# Contact chemistry at a nitroreductase surface: substitutions in an 85-residue minibinder

## Sequences and binding site

The target is a nitroreductase from Chloroflexota, and the sequence shown may be only one domain of it. Nitroreductases typically use a flavin cofactor to reduce nitro compounds. Every structure and every binding outcome below is computed, and none has been tested in the laboratory.

Target sequence: MKGNGFITWMLRSPLHGMLSSSTMLVTVTGSTSGRPITTPVNYAQQGNTLWVTSFRKRSWWRNLRGGWPVELQIKGKGVQGWGRAIEDRPEVEAALSNYLQRLPKSAKYFGVTLDENGQPRPEDIAHAAQDRVMVEIVVE

Starting minibinder sequence: MTDEEEEKVLEEFRKAFEEYERRQKEARKKRGKKGIDLKIAREFLRELRRLIKKNDLSMGMYSFLMSVIEWVEKQMKEEEEREAQ

Structure prediction before any mutation:
Amino acid sequence: MKGNGFITWMLRSPLHGMLSSSTMLVTVTGSTSGRPITTPVNYAQQGNTLWVTSFRKRSWWRNLRGGWPVELQIKGKGVQGWGRAIEDRPEVEAALSNYLQRLPKSAKYFGVTLDENGQPRPEDIAHAAQDRVMVEIVVE
Amino acid sequence: MTDEEEEKVLEEFRKAFEEYERRQKEARKKRGKKGIDLKIAREFLRELRRLIKKNDLSMGMYSFLMSVIEWVEKQMKEEEEREAQ
Repeated sequence: MKGNGFITWMLRSPLHGMLSSSTMLVTVTGSTSGRPITTPVNYAQQGNTLWVTSFRKRSWWRNLRGGWPVELQIKGKGVQGWGRAIEDRPEVEAALSNYLQRLPKSAKYFGVTLDENGQPRPEDIAHAAQDRVMVEIVVE
Repeated sequence: MTDEEEEKVLEEFRKAFEEYERRQKEARKKRGKKGIDLKIAREFLRELRRLIKKNDLSMGMYSFLMSVIEWVEKQMKEEEEREAQ
């Protein structure tokens, strides 16, 4: 099934509104194939910007290096956005830290300890960031 | 998990959900009333839990499949309450 096909299928199905407030589907254009790739992701929202993490070894984010349109299914709706990959280590560390302050329950998944103020431990962030990129998605 | 592995998991999920819907539609026709068949729902949940166990899922895919499980479990609870009346 193509990525656009999965979001469309999902939107037409009884499942269209069941995703949690921090989970969405993202469809991107594959950098080599030109075909849609869909991936479920968790996201942290900051205004009209959505932050997503990915392992560096995944390919879905690679066409986003210079920015690229993305299709989302979020909060039961199909939405268009502009996605940009962030690979530079200091920027990844900063974005991941902000992400976990907004989604503290995810910290265990990344091996990150939060202090009593909800601030991620810097050494844990550095470790988690080494294998990851961040994807910034601006909606609308 | 690779992009190809994730696409395969999503496709397996889609096929399982479509079969689940087909079975529930048939069961509703035979039952002659609304609601869901609890046995069919339990079998579908077992299939989803197996999919979670056999794959090294990304956080997003795990969250997605757990959301579906919770959605079905809510409907099962509602159906159990109806059947108890």

The binder meets the target through helix 1 and helix 3. Three groups of target residues form the site. The first is a nonpolar surface made by F6, W9, M10, P14, L15, M18, L19, L25 and P40. The second is a polar corner at T39, R58, S59 and W60. The third is a strand edge near T23 and N42, with Y109 and F110 close by.

In the starting design, helix 1 of the binder lays L10, F13 and F17 along the nonpolar surface, while D3 and E6 face the target's R58. Helix 3 contributes F64 and W71 to the nonpolar surface, and M59 and S63 to the strand edge. Each design below is compared with the current lead, which at first is this starting design.

## The nonpolar surface around M18 and W9

The first design carries F64Q, in the middle of binder helix 3. F64Q is expected to weaken the complex with the target by a large margin, so the starting design stays in the lead. F64 packs against the target's F6, M10, M18, L19, L25 and P40. With Q64 the model settles on no reliable placement, so there are no new contacts to read. A likely reason is that glutamine puts a polar group where the target offers mostly nonpolar surface.

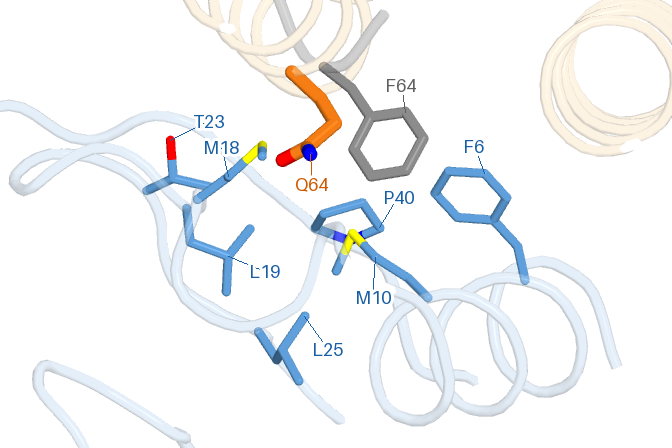
Close-up of F64Q, with the old side chain in gray, the new one in orange and target residues including F6, M10, M18, L19, L25 and P40 in blue. The close-ups each come from a single predicted structure, whose polar contacts are dashed; the text counts only contacts that most of the models share.

The next design carries F13Y, on binder helix 1. The predicted affinity shows a decline from the current lead, which is kept. Y13 still packs on the target's W9 and L15, as F13 does. Elsewhere, E6 loses its packing on the target's T39 and P40, and F17 loses P14. The added hydroxyl may sit poorly against a nonpolar surface, but the contacts at this position do not show why the design falls back.

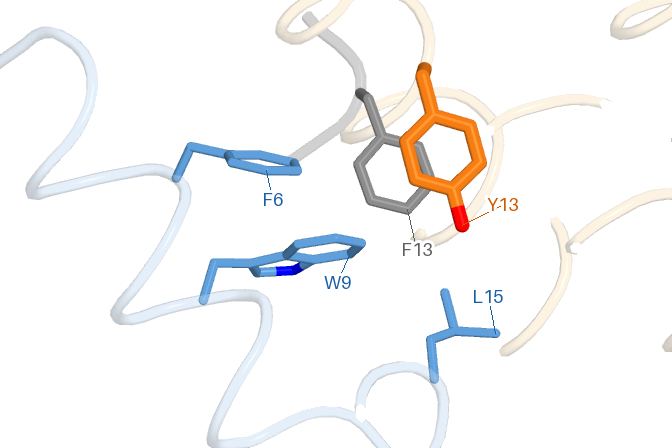
Close-up of F13Y beside the target's F6, W9 and L15.

F64R returns to the middle of helix 3. On a quick pass it seems to hurt binding badly in the model, and the lead does not change. The packing of F64 across the target's F6, M10, M18, L19, L25 and P40 has no dependable replacement, because the predicted position of R64 is uncertain. The probable problem is a positive charge set against nonpolar side chains.

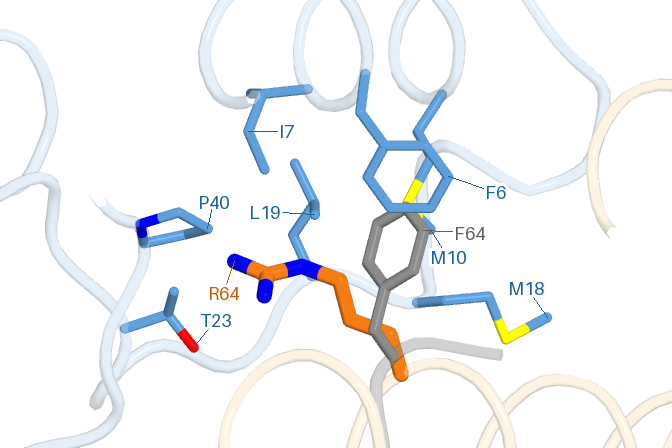
Close-up of F64R with target residues including F6, M10, M18, L19 and P40.

## Along helix 1, from P14 to T38

E21F lies toward the far end of the helix 1 contact surface. With the current lead as the baseline, E21F lowers predicted affinity for the target, and the lead stands. E21 packs on the target's P14, whereas F21 holds no steady contact. The whole pose shifts: binder L10 leaves the target's F6 for G3 and I7, R14 moves onto F6, and E6 loses T39 and P40. The larger aromatic side chain is probably not accommodated in the original pose.

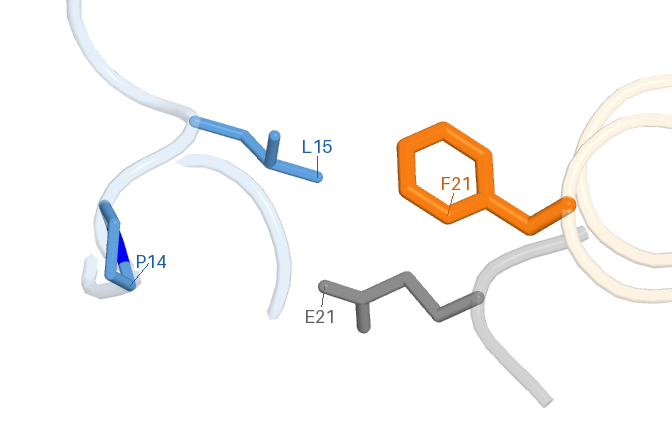
Close-up of E21F near the target's P14 and L15.

L10V shortens a side chain in the first half of helix 1. In the L10V variant, the modeled bond with the target is far weaker than in the current lead, which remains in place. L10 packs on the target's F6, T38 and P40, but V10 has no trustworthy predicted position. Valine is also nonpolar, so the likely difference is its smaller size, which may leave that surface poorly filled.

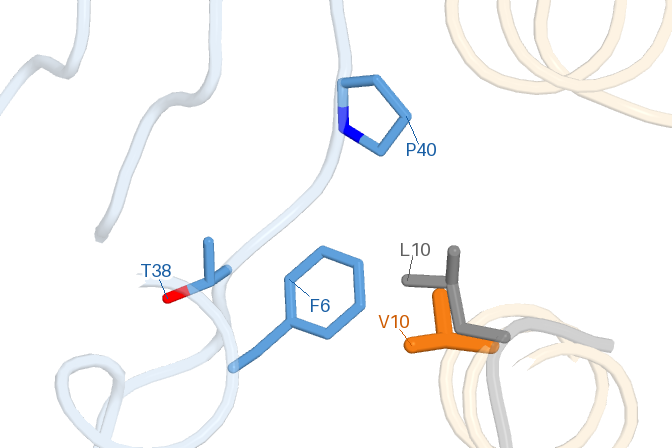
Close-up of L10V with the target's F6, T38 and P40.

## Across both helices

This design joins F17L on helix 1 with M59L at the start of helix 3. F17L/M59L is expected to weaken the complex with the target, and the lead carries on unchanged. L17 keeps the target's W9 and L15 but loses P14. L59 keeps all of M59's contacts: packing on N42, Y109 and F110, and a hydrogen bond from its own backbone to Y109. The lost aromatic ring at position 17 may matter, though the pair was not separated.

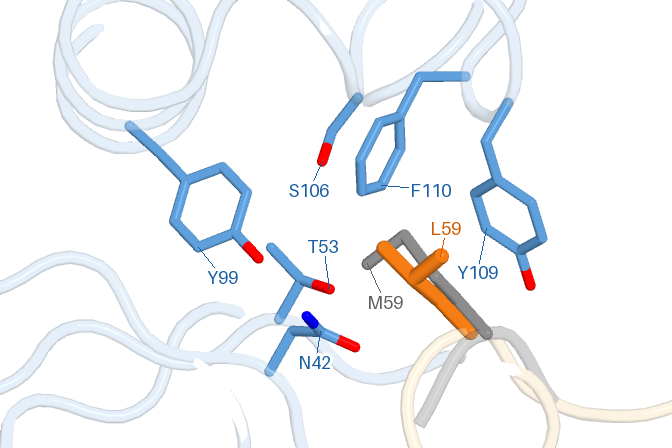
Close-up of M59L with target residues including N42, Y109 and F110.

F64Y/W71F changes two aromatic residues on helix 3. Its predicted affinity shows a large decline from the current lead, so neither substitution is carried forward. F64 covers the target's F6, M10, M18, L19, L25 and P40, and W71 packs on P14, L15 and M18. Neither Y64 nor F71 is placed with confidence. Both replacements remain aromatic, and this design alone cannot say which one causes the loss.

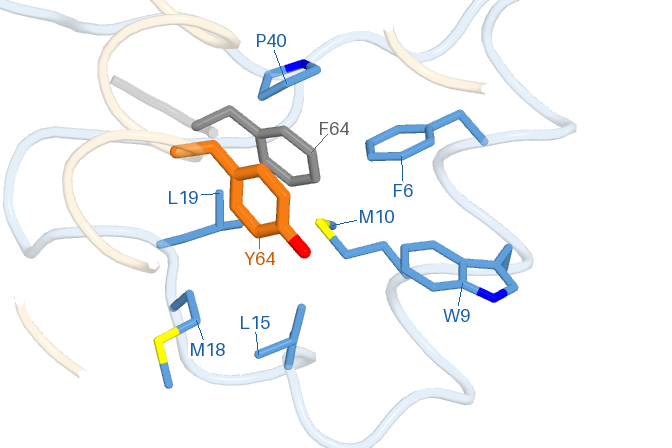
Close-up of F64Y with target residues including F6, M10, M18, L19 and P40.

R14K/S67D pairs a helix 1 substitution with one on helix 3. On a quick pass, the combination seems to help binding in the model, and it becomes the current lead. K14 packs on the target's W9, as R14 does. S67 packs only on the target's M18, while D67 also reaches L19 and S20 and hydrogen-bonds to both the side chain and the backbone of S20. These new polar contacts are a plausible source of the gain, but a contribution from R14K cannot be excluded.

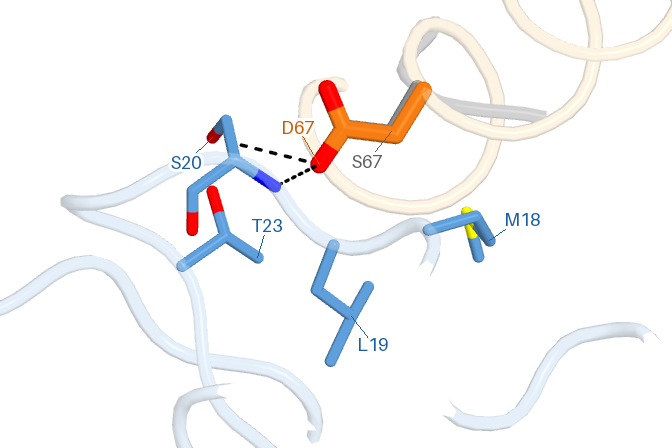
Close-up of S67D with the target's M18, L19, S20 and T23.

## The strand edge and the outer side of helix 3

S63V sits on helix 3, facing the target's strand edge. With the current lead as the baseline, S63V lowers predicted affinity for the target, and the lead is retained. S63 hydrogen-bonds to the target's N42. V63 makes only marginal contact with S20, T23 and N42. Valine's side chain cannot form a hydrogen bond, which probably leaves N42 without its polar partner.

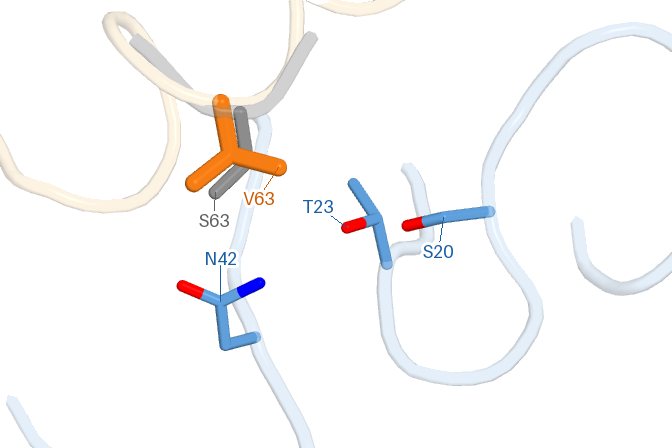
Close-up of S63V with the target's S20, T23 and N42.

Y62R is the neighboring position on helix 3. In the Y62R variant, the modeled bond with the target is stronger than in the current lead, so R62 is carried forward with K14 and D67. Neither Y62 nor R62 keeps a steady contact with the target. The contacts therefore do not explain the improvement.

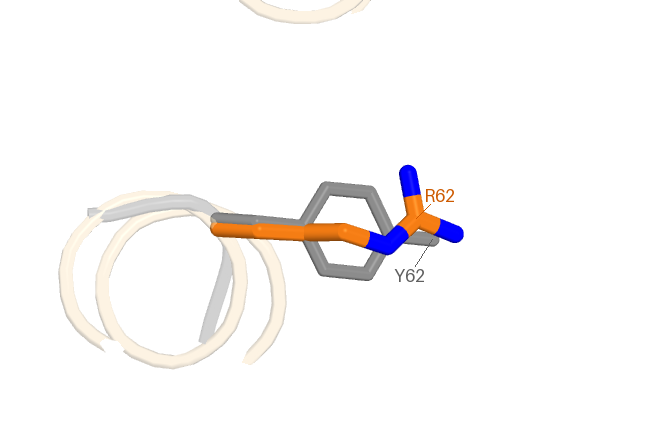
Close-up of Y62R, where no target residue is close enough to be drawn.

## The polar corner at R58

E6M/L57P combines a substitution near the start of helix 1 with one in the loop before helix 3. The design is expected to weaken the complex with the target, and the lead holds. E6 forms a salt bridge with the target's R58, hydrogen-bonds to T39 and packs on P40. M6 keeps only packing, on T39 and P40. Position 57 has no steady target contact before or after, and E21 loses P14. The cause stays open, since proline can also disturb the binder's own backbone.

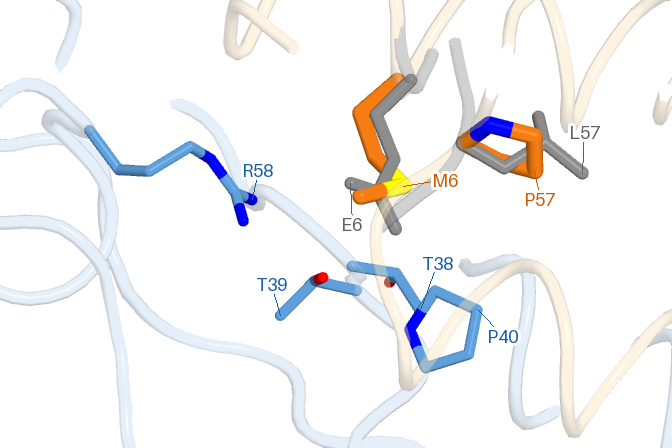
Close-up of E6M and L57P with the target's T38, T39, P40 and R58.

D3P/F13M changes two positions on helix 1. Predicted affinity again shows a decline from the current lead, which is left as it was. D3 forms a salt bridge with the target's R58 and hydrogen-bonds to S59 and to the backbone of S59 and W60. P3 has none of these and packs on the target's I37 instead. M13 keeps W9 and L15 and adds F6. The lost charge at position 3 is the likelier problem, though the design does not isolate it.

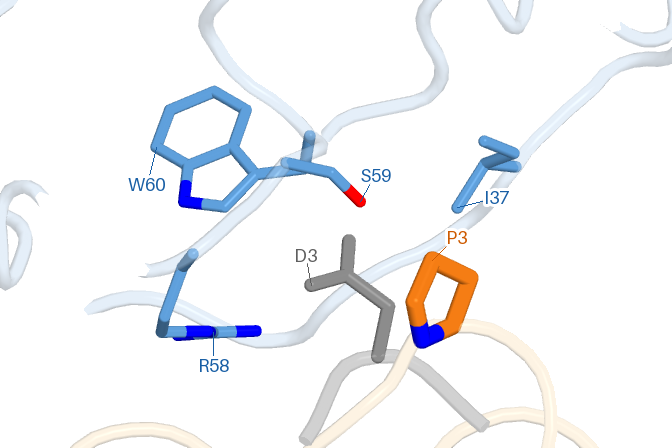
Close-up of D3P with the target's I37, R58, S59 and W60.

E6I/K14Q replaces two charged residues on helix 1. On a quick pass, it seems binding-neutral in the model, and the lead is not replaced. I6 loses the salt bridge with the target's R58 and the hydrogen bond to T39, keeping only packing on T39. Q14 still packs on W9, and D3 trades its packing on S59 for W60. D3 still pairs with R58, which may cushion the loss at position 6.

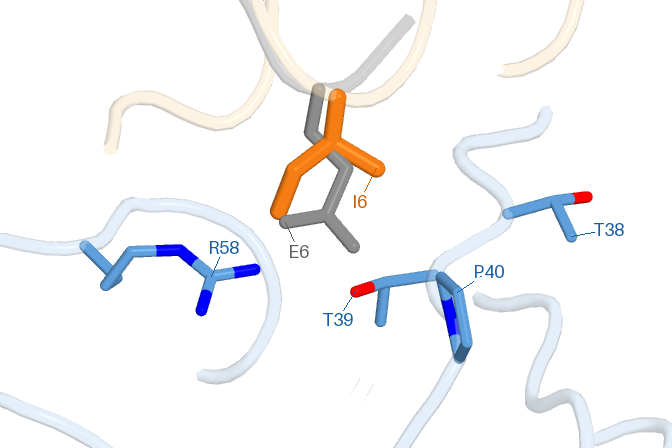
Close-up of E6I with the target's T38, T39, P40 and R58.

## Helix 3 over M18

V68A trims a small side chain on helix 3. With the current lead as the baseline, V68A raises predicted affinity for the target, and A68 joins the lead. Both V68 and A68 pack on the target's M18. Elsewhere, D3 gains W60, S63 gains T23, and E6 trades P40 for R58. The smaller alanine may let the helix sit more comfortably here, although the contact at position 68 itself does not change.

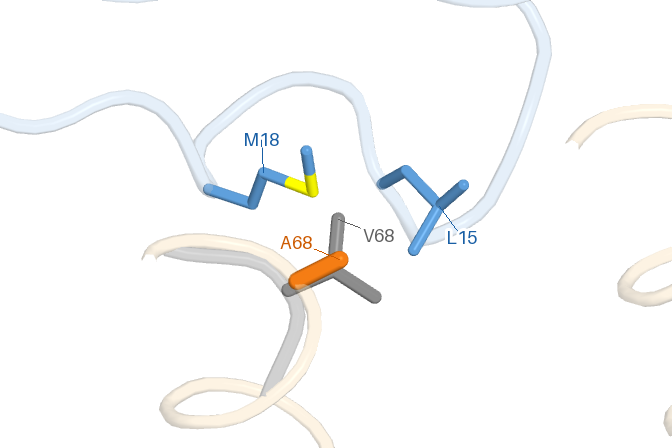
Close-up of V68A with the target's L15 and M18.

F64D places an acid in the middle of helix 3. In the F64D variant, the modeled bond with the target is far weaker than in the current lead, which stays. F64's packing on the target's F6, M10, M18, L19, L25 and P40 is given up, and D64 has no clear predicted placement. A negative charge is likely a poor match for this nonpolar surface.

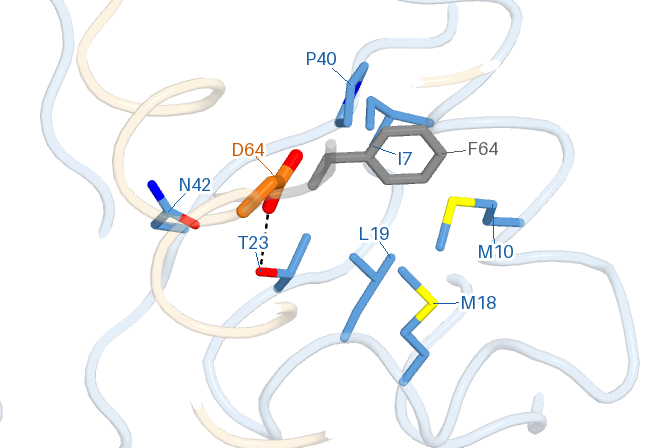
Close-up of F64D with target residues including M10, M18, L19 and P40.

## Helix 1 packing and the remaining helix 3 contacts

L10A/F17M alters two nonpolar residues on helix 1. It is expected to weaken the complex with the target greatly, so the lead is kept. A10 gives up the target's F6, T38 and P40 and touches only the target's M1. M17 keeps W9 and L15 but not P14, and D3 loses its contacts with W60. The reduced nonpolar bulk is a reasonable explanation, but the two substitutions' shares are unknown.

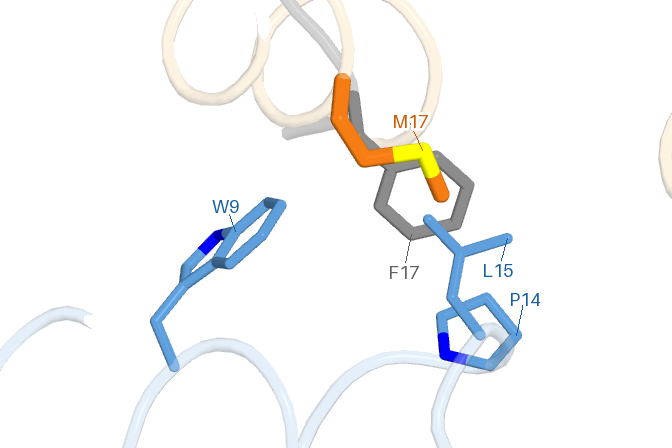
Close-up of F17M with the target's W9, P14 and L15.

M61L swaps one nonpolar side chain for another on helix 3. Predicted affinity shows no real departure from the current lead, which continues without it. M61 and L61 both pack on the target's P40, while E6 moves its packing from R58 back to P40. The two side chains are similar in size and polarity, which probably makes them interchangeable here.

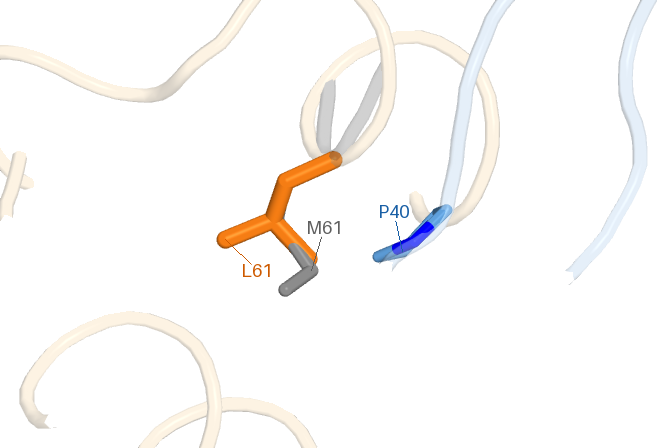
Close-up of M61L with the target's P40.

R28E reverses a charge near the end of helix 1. On a quick pass, it seems binding-neutral in the model, and the lead keeps R28. Neither residue has a steady contact with the target, so the charge is probably too remote to matter much.

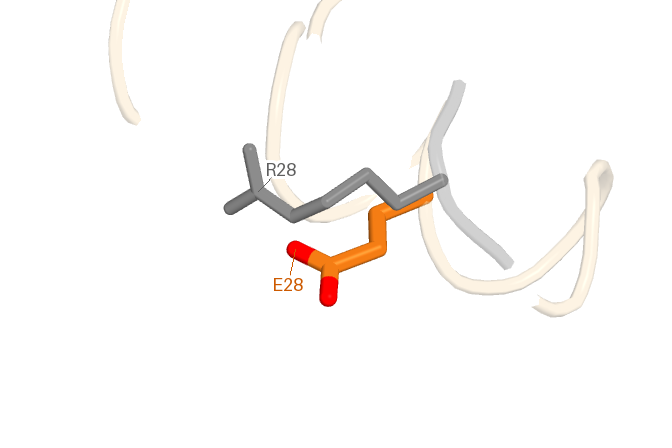
Close-up of R28E, where no target residue is close enough to be drawn.

F64Y appears here on its own, in the middle of helix 3. With the current lead as the baseline, it keeps predicted affinity for the target about level, and F64 is retained. Y64 packs on the same target residues as F64: F6, M10, M18, L19, L25 and P40. The aromatic ring they share probably preserves the fit. The heavy loss of F64Y/W71F therefore points toward W71F or the combination, with the caution that the earlier design had a different background.

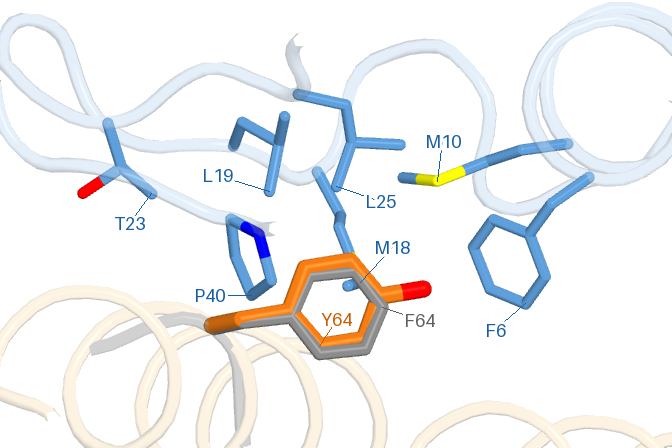
Close-up of F64Y with target residues including F6, M10, M18, L19, L25 and P40.

## The resulting complex

The best design overall carries R14K/Y62R/S67D/V68A and is predicted to bind far better than the starting design. Its modeled interface is confident.

Final minibinder sequence: MTDEEEEKVLEEFKKAFEEYERRQKEARKKRGKKGIDLKIAREFLRELRRLIKKNDLSMGMRSFLMDAIEWVEKQMKEEEEREAQ

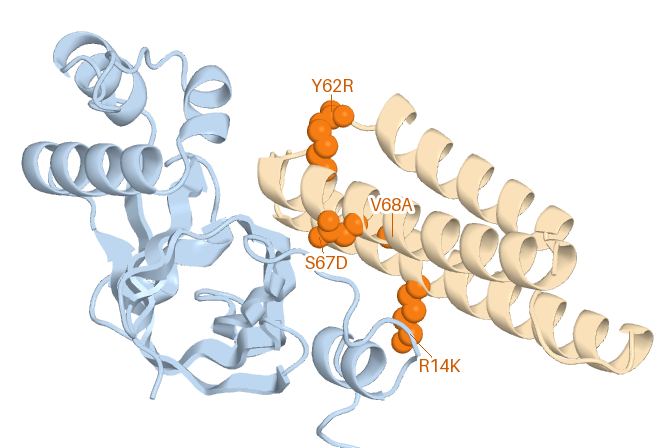
The whole final complex, with the target in pale blue, the binder in pale orange and the side chains that differ from the start as orange spheres.

## What this target wants from a binder

The predictions favor a large aromatic residue at position 64, facing the target's F6, M10, M18, L19, L25 and P40. Phenylalanine and tyrosine score alike there, while glutamine, arginine and aspartate all cost heavily. Position 10 favors leucine, since valine alone is predicted to be much worse, and alanine fares no better in a pair.

Phenylalanine is the safest choice at position 13, where tyrosine is a setback. At position 17, leucine and methionine appear only in weaker pairs, so the preference for phenylalanine is tentative. The same holds for tryptophan at position 71.

Polar partners belong at the edges. Serine at position 63 suits the target's N42, and valine does not replace it. Aspartate at position 67 can hydrogen-bond to the target's S20, though its benefit was seen only together with R14K. Aspartate at position 3 is worth keeping for the target's R58, S59 and W60, on evidence that also comes from a pair. Glutamate at position 6 makes similar contacts but looks less essential, because E6I/K14Q holds level.

Alanine is favored over valine at position 68, against the target's M18. Leucine and methionine are equivalent at position 61, and glutamate is preferred to phenylalanine at position 21. Arginine at position 62 helps in the model for reasons the contacts do not reveal. Above all, the predictions advise against placing polar or charged groups at the center of the nonpolar surface, or trimming the leucine that helps cover it.